Side-chain changes in a minibinder designed against an Aeromonas HicB antitoxin

The target was a HicB family antitoxin from a type II toxin-antitoxin system of Aeromonas. The site comprised strand residues, neighboring loops and an adjacent helical surface.

Target sequence: MKLIGRIEIDGVTDVICDICGGSTTIKDDYPPEFATLKAAWGYPSKHDGKSYELDFCEDCFFQTLANLKEQRRQALIFSEQGYTPDPDFGLSNQGAVVHYPVIIERDGDTWMARFPDVPEALTCGDSREEALTAALDALVTAFEFYIENGRPVPVPSSPIAGQELVSVPLSLLPK

The starting minibinder, 63 residues long, was: SLERRARRLYRRLLRYAQRFREEFSGYGPDNYRIRAVVHYFYDRRGRLKPHIILVLFPVDARR

Computed backbone of the complex, before any changes:
Amino acid sequence: MKLIGRIEIDGVTDVICDICGGSTTIKDDYPPEFATLKAAWGYPSKHDGKSYELDFCEDCFFQTLANLKEQRRQALIFSEQGYTPDPDFGLSNQGAVVHYPVIIERDGDTWMARFPDVPEALTCGDSREEALTAALDALVTAFEFYIENGRPVPVPSSPIAGQELVSVPLSLLPK
Amino acid sequence: SLERRARRLYRRLLRYAQRFREEFSGYGPDNYRIRAVVHYFYDRRGRLKPHIILVLFPVDARR
């Protein structure tokens, strides 16, 4: 016989940015989104036995990253090796993707694709598989037009019943 | 020809877009433009086929 009851546990409800003091919660009912800097120094460092940890909100992290990119430029621009800009400096998730919902539906002998988050974009294919392949191309193409018109690229929604996902490689998204 | 196949797909996409223009584009009938992009790919049989991509964007409000 199993007895059923409620238990309570402690959990992290928010993370506060150590730089600006702001909350790292972006949207209610979602986990906070934050970055962490850690270091632990040992022998033979001058800081042997010292450890550091800082949490950053999104804005403070990307400002810090931009400052580090500039520091790198200054260190290398007059060196023997020289400096080559890297817009993706620090980006580590090779093969990382962002998922956009897509609506695939049949229209006669053709498969149509449209996007809840990008209603401006439409494509099709001769099969469901070809329509899904074209859907990736359509999103990337539409994002280029968003940039051309000075509009931010839409953030993806969660899919609802009947919607599939298109995985957009992070490297194909505009910065 | 590849061009004739691409034009057929383009016309089908335009007809499909009319069904959802007001529901999904957020544009009034006089305030958007249509751009079409044609890309080519090889299918599993090695035949070259077109993809047609339509993008609807507002006509510039500067007018």

The binder presented a helix and two strands to the site, with the second strand hydrogen bonded to the target backbone from Glu120 to Thr123. Throughout, residues numbered above 100 belong to the target and the others to the binder. All structures and effects came from computation, and none was measured experimentally. Each round was compared with the parent sequence, the best design up to that point.

In round 1, L54Y sharply reduced predicted binding. Leu54, in the second strand, had formed backbone hydrogen bonding with Leu122, and the variant could not be placed reliably on the target. Tyrosine has the same backbone groups, so that contact does not explain the loss, although the larger ring may have fitted poorly.

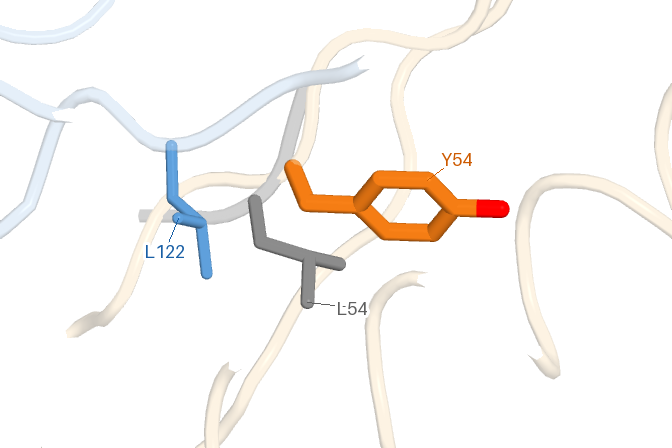
L54Y is shown beside target Leu122, with the old side chain in gray, the new one in orange and target residues in blue. Here and below, any dashes link polar atoms that lie close in one sampled model; the discussion ignores those that don't recur across predictions.

Round 2 introduced L13Q, and predicted affinity fell steeply. From the helix, Leu13 had rested against Leu122, Thr123 and Cys124, whereas the glutamine variant gave no dependable model of the complex. A polar amide was probably ill suited to this largely nonpolar patch.

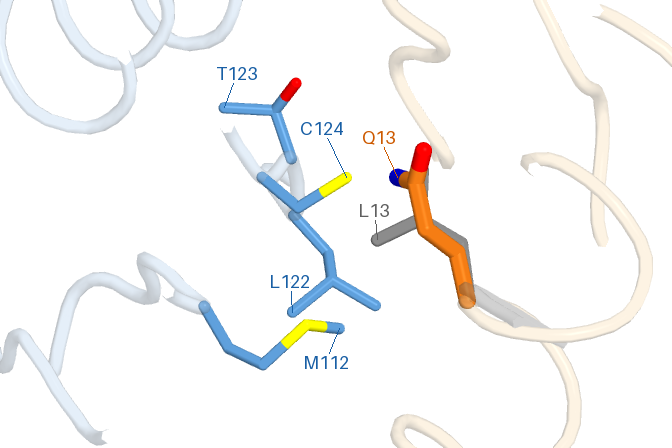
L13Q is shown with target Met112, Leu122, Thr123 and Cys124.

The combination R35K+D43Y+P58M in round 3 was strongly disfavored by the calculation. Arg35, in the first strand, had lain against Phe145 and formed a salt bridge with Glu148, while Asp43 and Pro58 only grazed Glu130 and Arg151, respectively. The variant's position was uncertain, and no single change could be blamed.

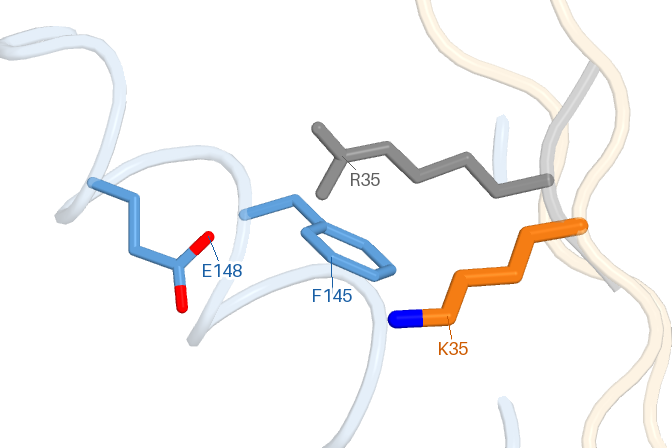
R35K is shown with target Phe145 and Glu148.

With F20V in round 4, predicted affinity rose. Both residues contacted Arg114 from the helix, and elsewhere Val37 lost its contact with Phe145 and Leu56 its packing against Glu120. These contacts do not account for the gain, though a smaller side chain may have sat more easily beside Arg114. This variant became the parent sequence.

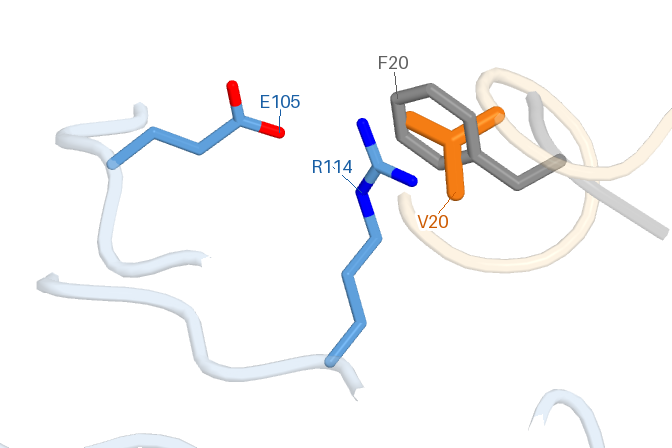
F20V is shown with target Glu105 and Arg114.

Round 5 tested R12H+Y16T+L54K+V55I, which greatly reduced predicted binding. In the helix, Arg12 had made polar contacts with Asp107, Asp109 and Thr110, and Tyr16 had hydrogen bonded to Glu105 and Arg114 while covering Met112 and Leu122. Val55 had met Ala142 and Phe145. No reliable complex emerged. Threonine's short reach was a plausible cause, but so was the replacement of Leu54.

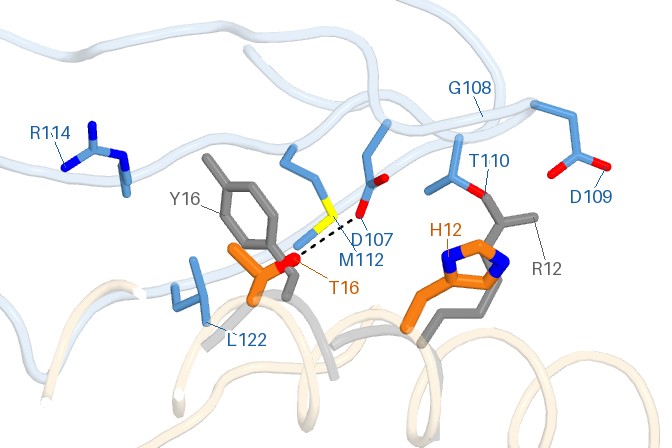
Y16T and R12H are shown with target residues including Asp107, Asp109, Thr110, Met112 and Arg114.

Predicted affinity dropped markedly with H39Y+K49H+L54N in round 6. His39 had touched Asp137, and Lys49 had formed salt bridges with Asp126 and Glu130. The calculation found no convincing arrangement for the variant. Mostly neutral histidine would be a poor substitute for lysine beside these acids, although the loss of Leu54 again confounded the comparison.

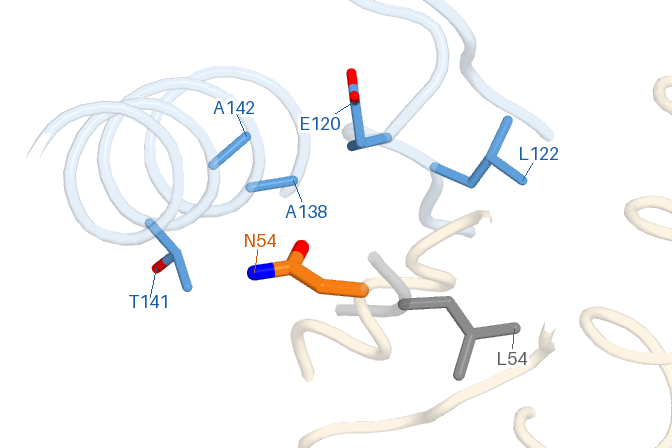
L54N is shown with target Glu120, Leu122, Ala138, Thr141 and Ala142.

In round 7, F24H+D43E+L54M reduced predicted binding. Met54 kept the backbone pairing with Leu122, and His24, in a loop, made fuller contact with Pro119 than phenylalanine had. Glu43, however, brought its negative charge close to Glu130, a likely source of repulsion. Arg5 and Arg8 gained salt bridges, but Arg35 lost its bridge to Glu148, and Ala17 and Val37 lost nonpolar contacts.

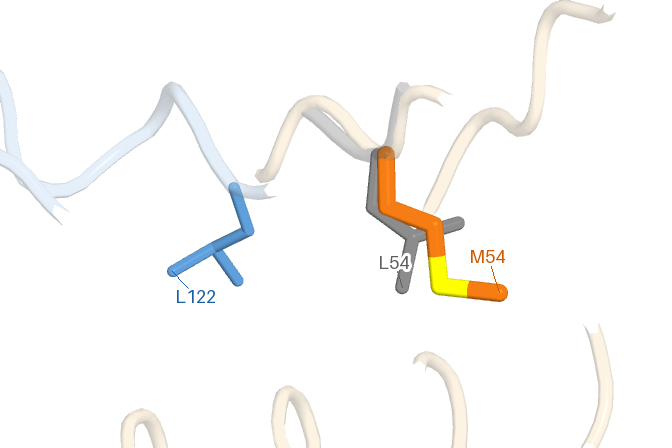
L54M is shown beside target Leu122.

R21Q, in round 8, left predicted binding essentially unchanged. The loop residue Arg21 had hydrogen bonded to the backbone of Pro119, whereas glutamine made no lasting contact, and Val37 also parted from Thr141. The hydrogen bond therefore appeared to contribute little. The parent sequence was retained.

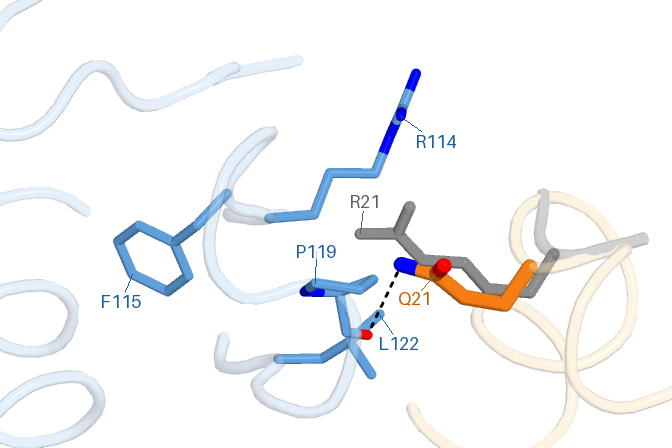
R21Q is shown with target Arg114, Phe115, Pro119 and Leu122.

Round 9 combined R12E+H51R+I52V, and predicted binding improved. In the second strand, Arg51 kept the contact with Ala134 and replaced histidine's hydrogen bond to Asp137 with a salt bridge and packing. Val52 preserved the backbone bond to Thr123, and Val37 regained Phe145. Glu12 still bonded to Thr110 but gave up Asp107 and Asp109. The new charge pair was a plausible source of the gain, though it was not isolated. All three changes were carried forward.

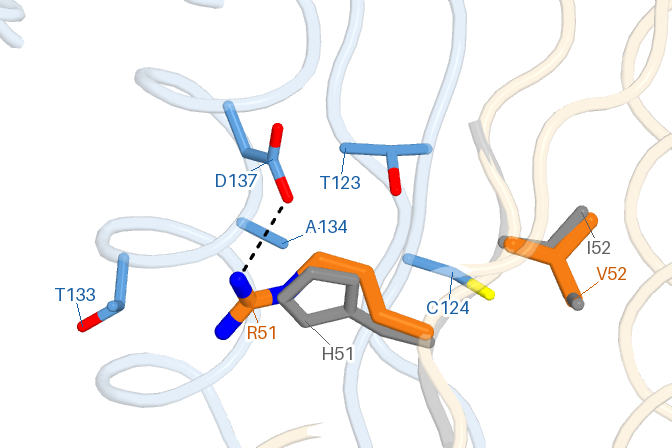
H51R and I52V are shown with target Thr123, Cys124, Thr133, Ala134 and Asp137.

Predicted affinity fell with L9I+E12R+V20L+K49F in round 10. Ile9 only brushed Cys124, against which leucine had been seated, and uncharged Phe49 lost the salt bridges to Asp126 and Glu130. Arg12 added packing with Thr110 and Met112, and Leu20 reached Leu122, but these additions apparently did not compensate.

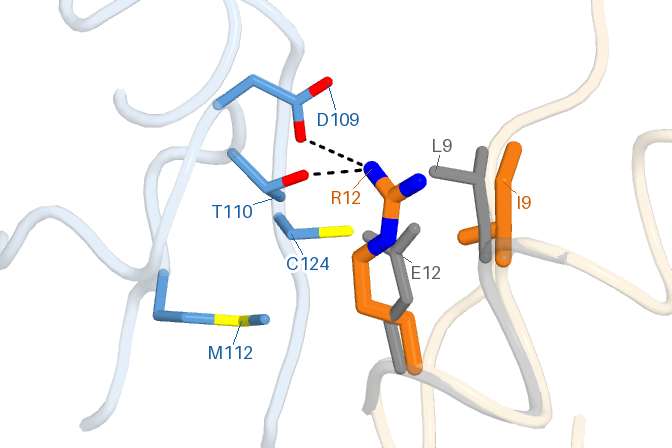
E12R and L9I are shown with target Asp109, Thr110, Met112 and Cys124.

In round 11, the calculation strongly disfavored E23R+I53P+L56D. Glu23 had made no persistent contact, but Ile53 had nestled against Asp137, Ala138 and Thr141, and Leu56 had both paired with and leaned on Glu120. The variant could not be positioned with confidence. Proline may have distorted the strand, and aspartate may have repelled Glu120.

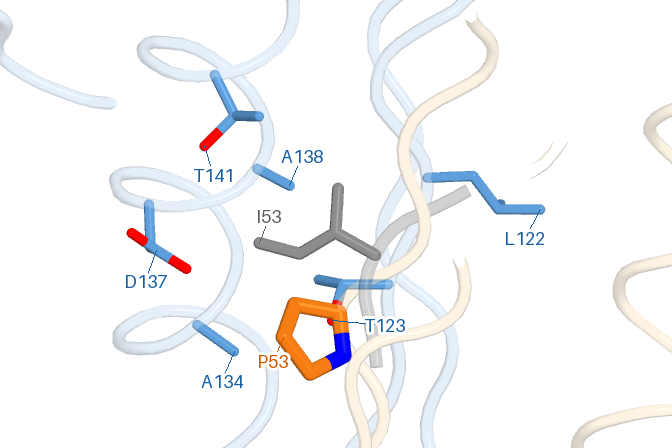
I53P is shown with target residues including Asp137, Ala138 and Thr141.

A large fall in predicted affinity followed Y16K+F24W+K49S+I53F in round 12. Lys16 formed a salt bridge with Asp107 and other new contacts, but abandoned Glu105, Arg114 and Leu122. Ser49 lost both acidic partners, Trp24 shifted from Arg114 to Pro119, and Phe53 additionally touched Thr123. Although Arg5 and Arg8 gained salt bridges, Leu9, Glu12 and Val37 each lost contacts, suggesting a poorer overall fit.

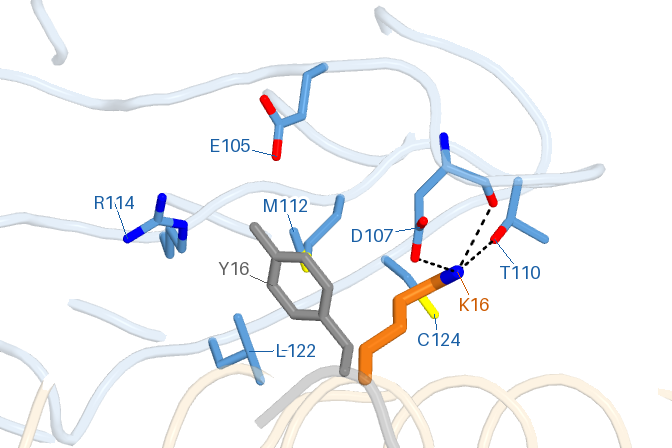
Y16K is shown with target residues including Glu105, Asp107, Met112, Arg114 and Leu122.

Round 13 tested F57M, with little change in predicted binding. Phe57, in the second strand, had lain against Phe145, whereas methionine contacted Glu120. Meanwhile, Arg21 gained contacts with Phe115 and Pro119 but approached the like-charged Arg114. Gains and losses may have cancelled, and the change was not kept.

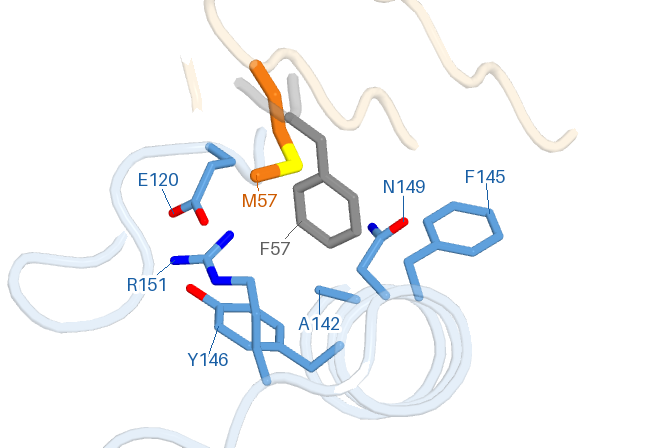
F57M is shown with target residues including Glu120, Phe145, Tyr146 and Arg151.

Predicted binding was much reduced by E23Y+I53V+V55A+F57M in round 14. Val53 no longer reached Asp137, Met57 had no stable partner, and Val37 lost Thr141 and Phe145, although Ala55 still touched Phe145. Tyr23 merely skimmed Arg114. Since F57M alone had been neutral, the smaller side chains at 53 and 55 were the likelier cause, perhaps by leaving the target helix loosely covered.

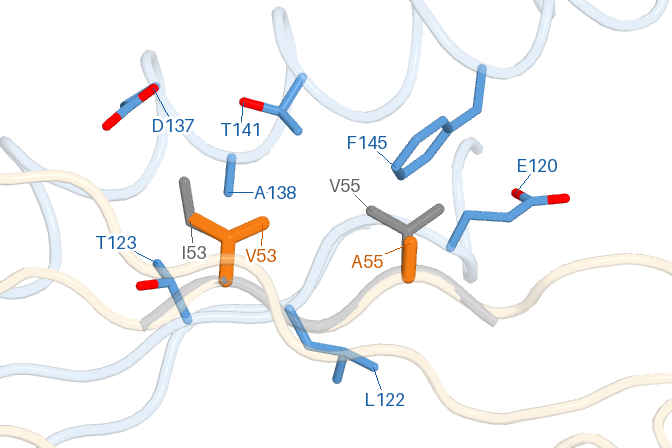
I53V and V55A are shown with target residues including Asp137, Ala138, Thr141 and Phe145.

In round 15, R8V+E23D+Y27N+I53Y lowered predicted affinity. Positions 8, 23 and 27 had little or no target contact before or after. Tyr53 hydrogen bonded to Asp137 and reached Ala134 but left Thr141, while His39 lost its hydrogen bond to Asp137 and Arg51 its packing there. The bulky ring may have displaced its neighbors.

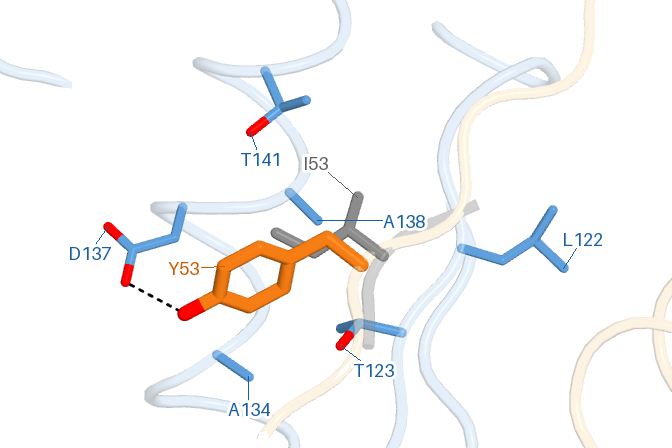
I53Y is shown with target residues including Ala134, Asp137, Ala138 and Thr141.

Round 16 introduced E12Q+E23D+R35N+L56I, which raised predicted affinity. Gln12 kept the hydrogen bond to Thr110, added one to the backbone of Asp107, and lay against Thr110 and Met112. A neutral amide, able to donate hydrogen bonds, plausibly suited this acidic region better than glutamate, though it was not tested alone. Asp23 remained without a partner, Asn35 still touched Phe145, and Ile56 retained only the backbone pairing with Glu120. Phe57 also gained contact with Arg151. This variant became the parent sequence.

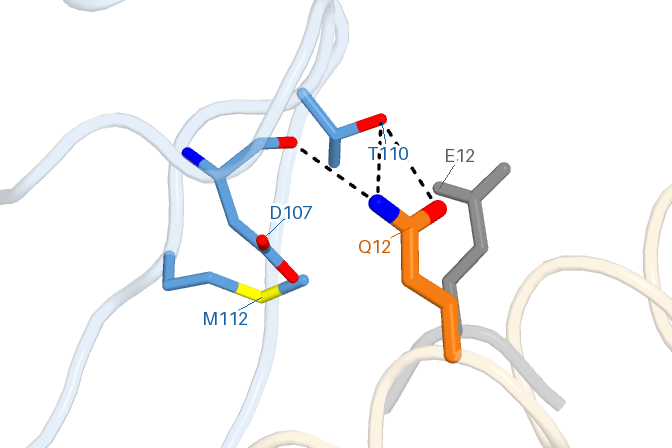
E12Q is shown with target Asp107, Thr110 and Met112.

L9R+K49R+R51L, in round 17, was disfavored by the calculation. Arg9 exchanged the contact with Cys124 for a salt bridge to Asp126, and Arg49 held Asp126 but not Glu130. Leu51 kept Ala134 but lost Asp137, and Gln12 lost most of its contacts. Concentrating positive charge on Asp126 seemed a poor trade for these interactions.

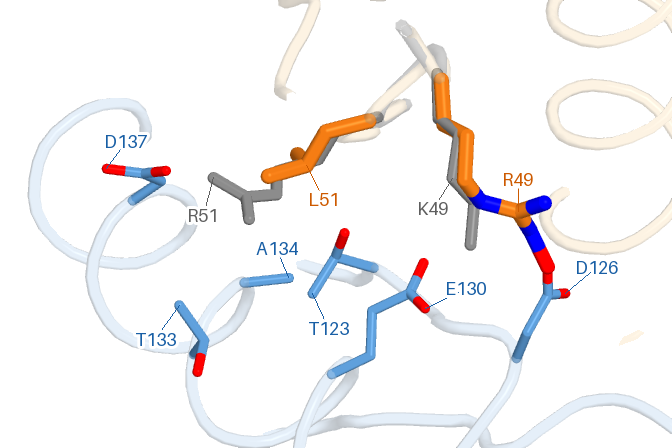
R51L and K49R are shown with target residues including Asp126, Glu130, Ala134 and Asp137.

The best design was thus that of round 16, which differed from the start by R12Q+F20V+E23D+R35N+H51R+I52V+L56I. Its predicted binding was greatly improved, and its interface was modelled with confidence.

Final sequence: SLERRARRLYRQLLRYAQRVREDFSGYGPDNYRINAVVHYFYDRRGRLKPRVILVIFPVDARR

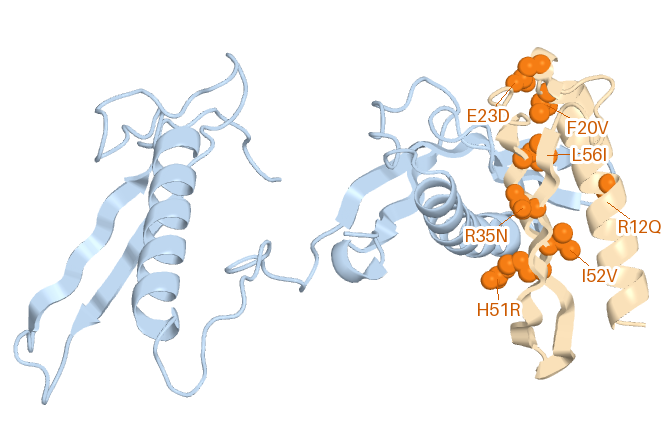
The final complex is shown with the target in pale blue, the binder in pale orange and the side chains that differ from the start as orange spheres.

Overall, the predictions favored a strand paired to the target backbone through positions 52, 54 and 56, with leucine at 54 and medium-sized, branched nonpolar residues, Ile53 and Val55, facing the target helix. On the binder helix they favored Leu9 and Leu13 over the Leu122 to Cys124 patch, Gln12 beside Thr110, Tyr16 spanning Glu105 and Arg114, and the compact Val20. Lys49 and Arg51 supplied positive charge for Asp126, Glu130 and Asp137, while positions 21 and 57 tolerated the substitutions tried. The calculation disfavored a polar residue at 13 and tyrosine at 54. On the weaker evidence of combined changes, it also argued against proline, aromatic or smaller residues at 53, the loss of Tyr16 or Lys49, and acidic side chains brought close to Glu120 or Glu130.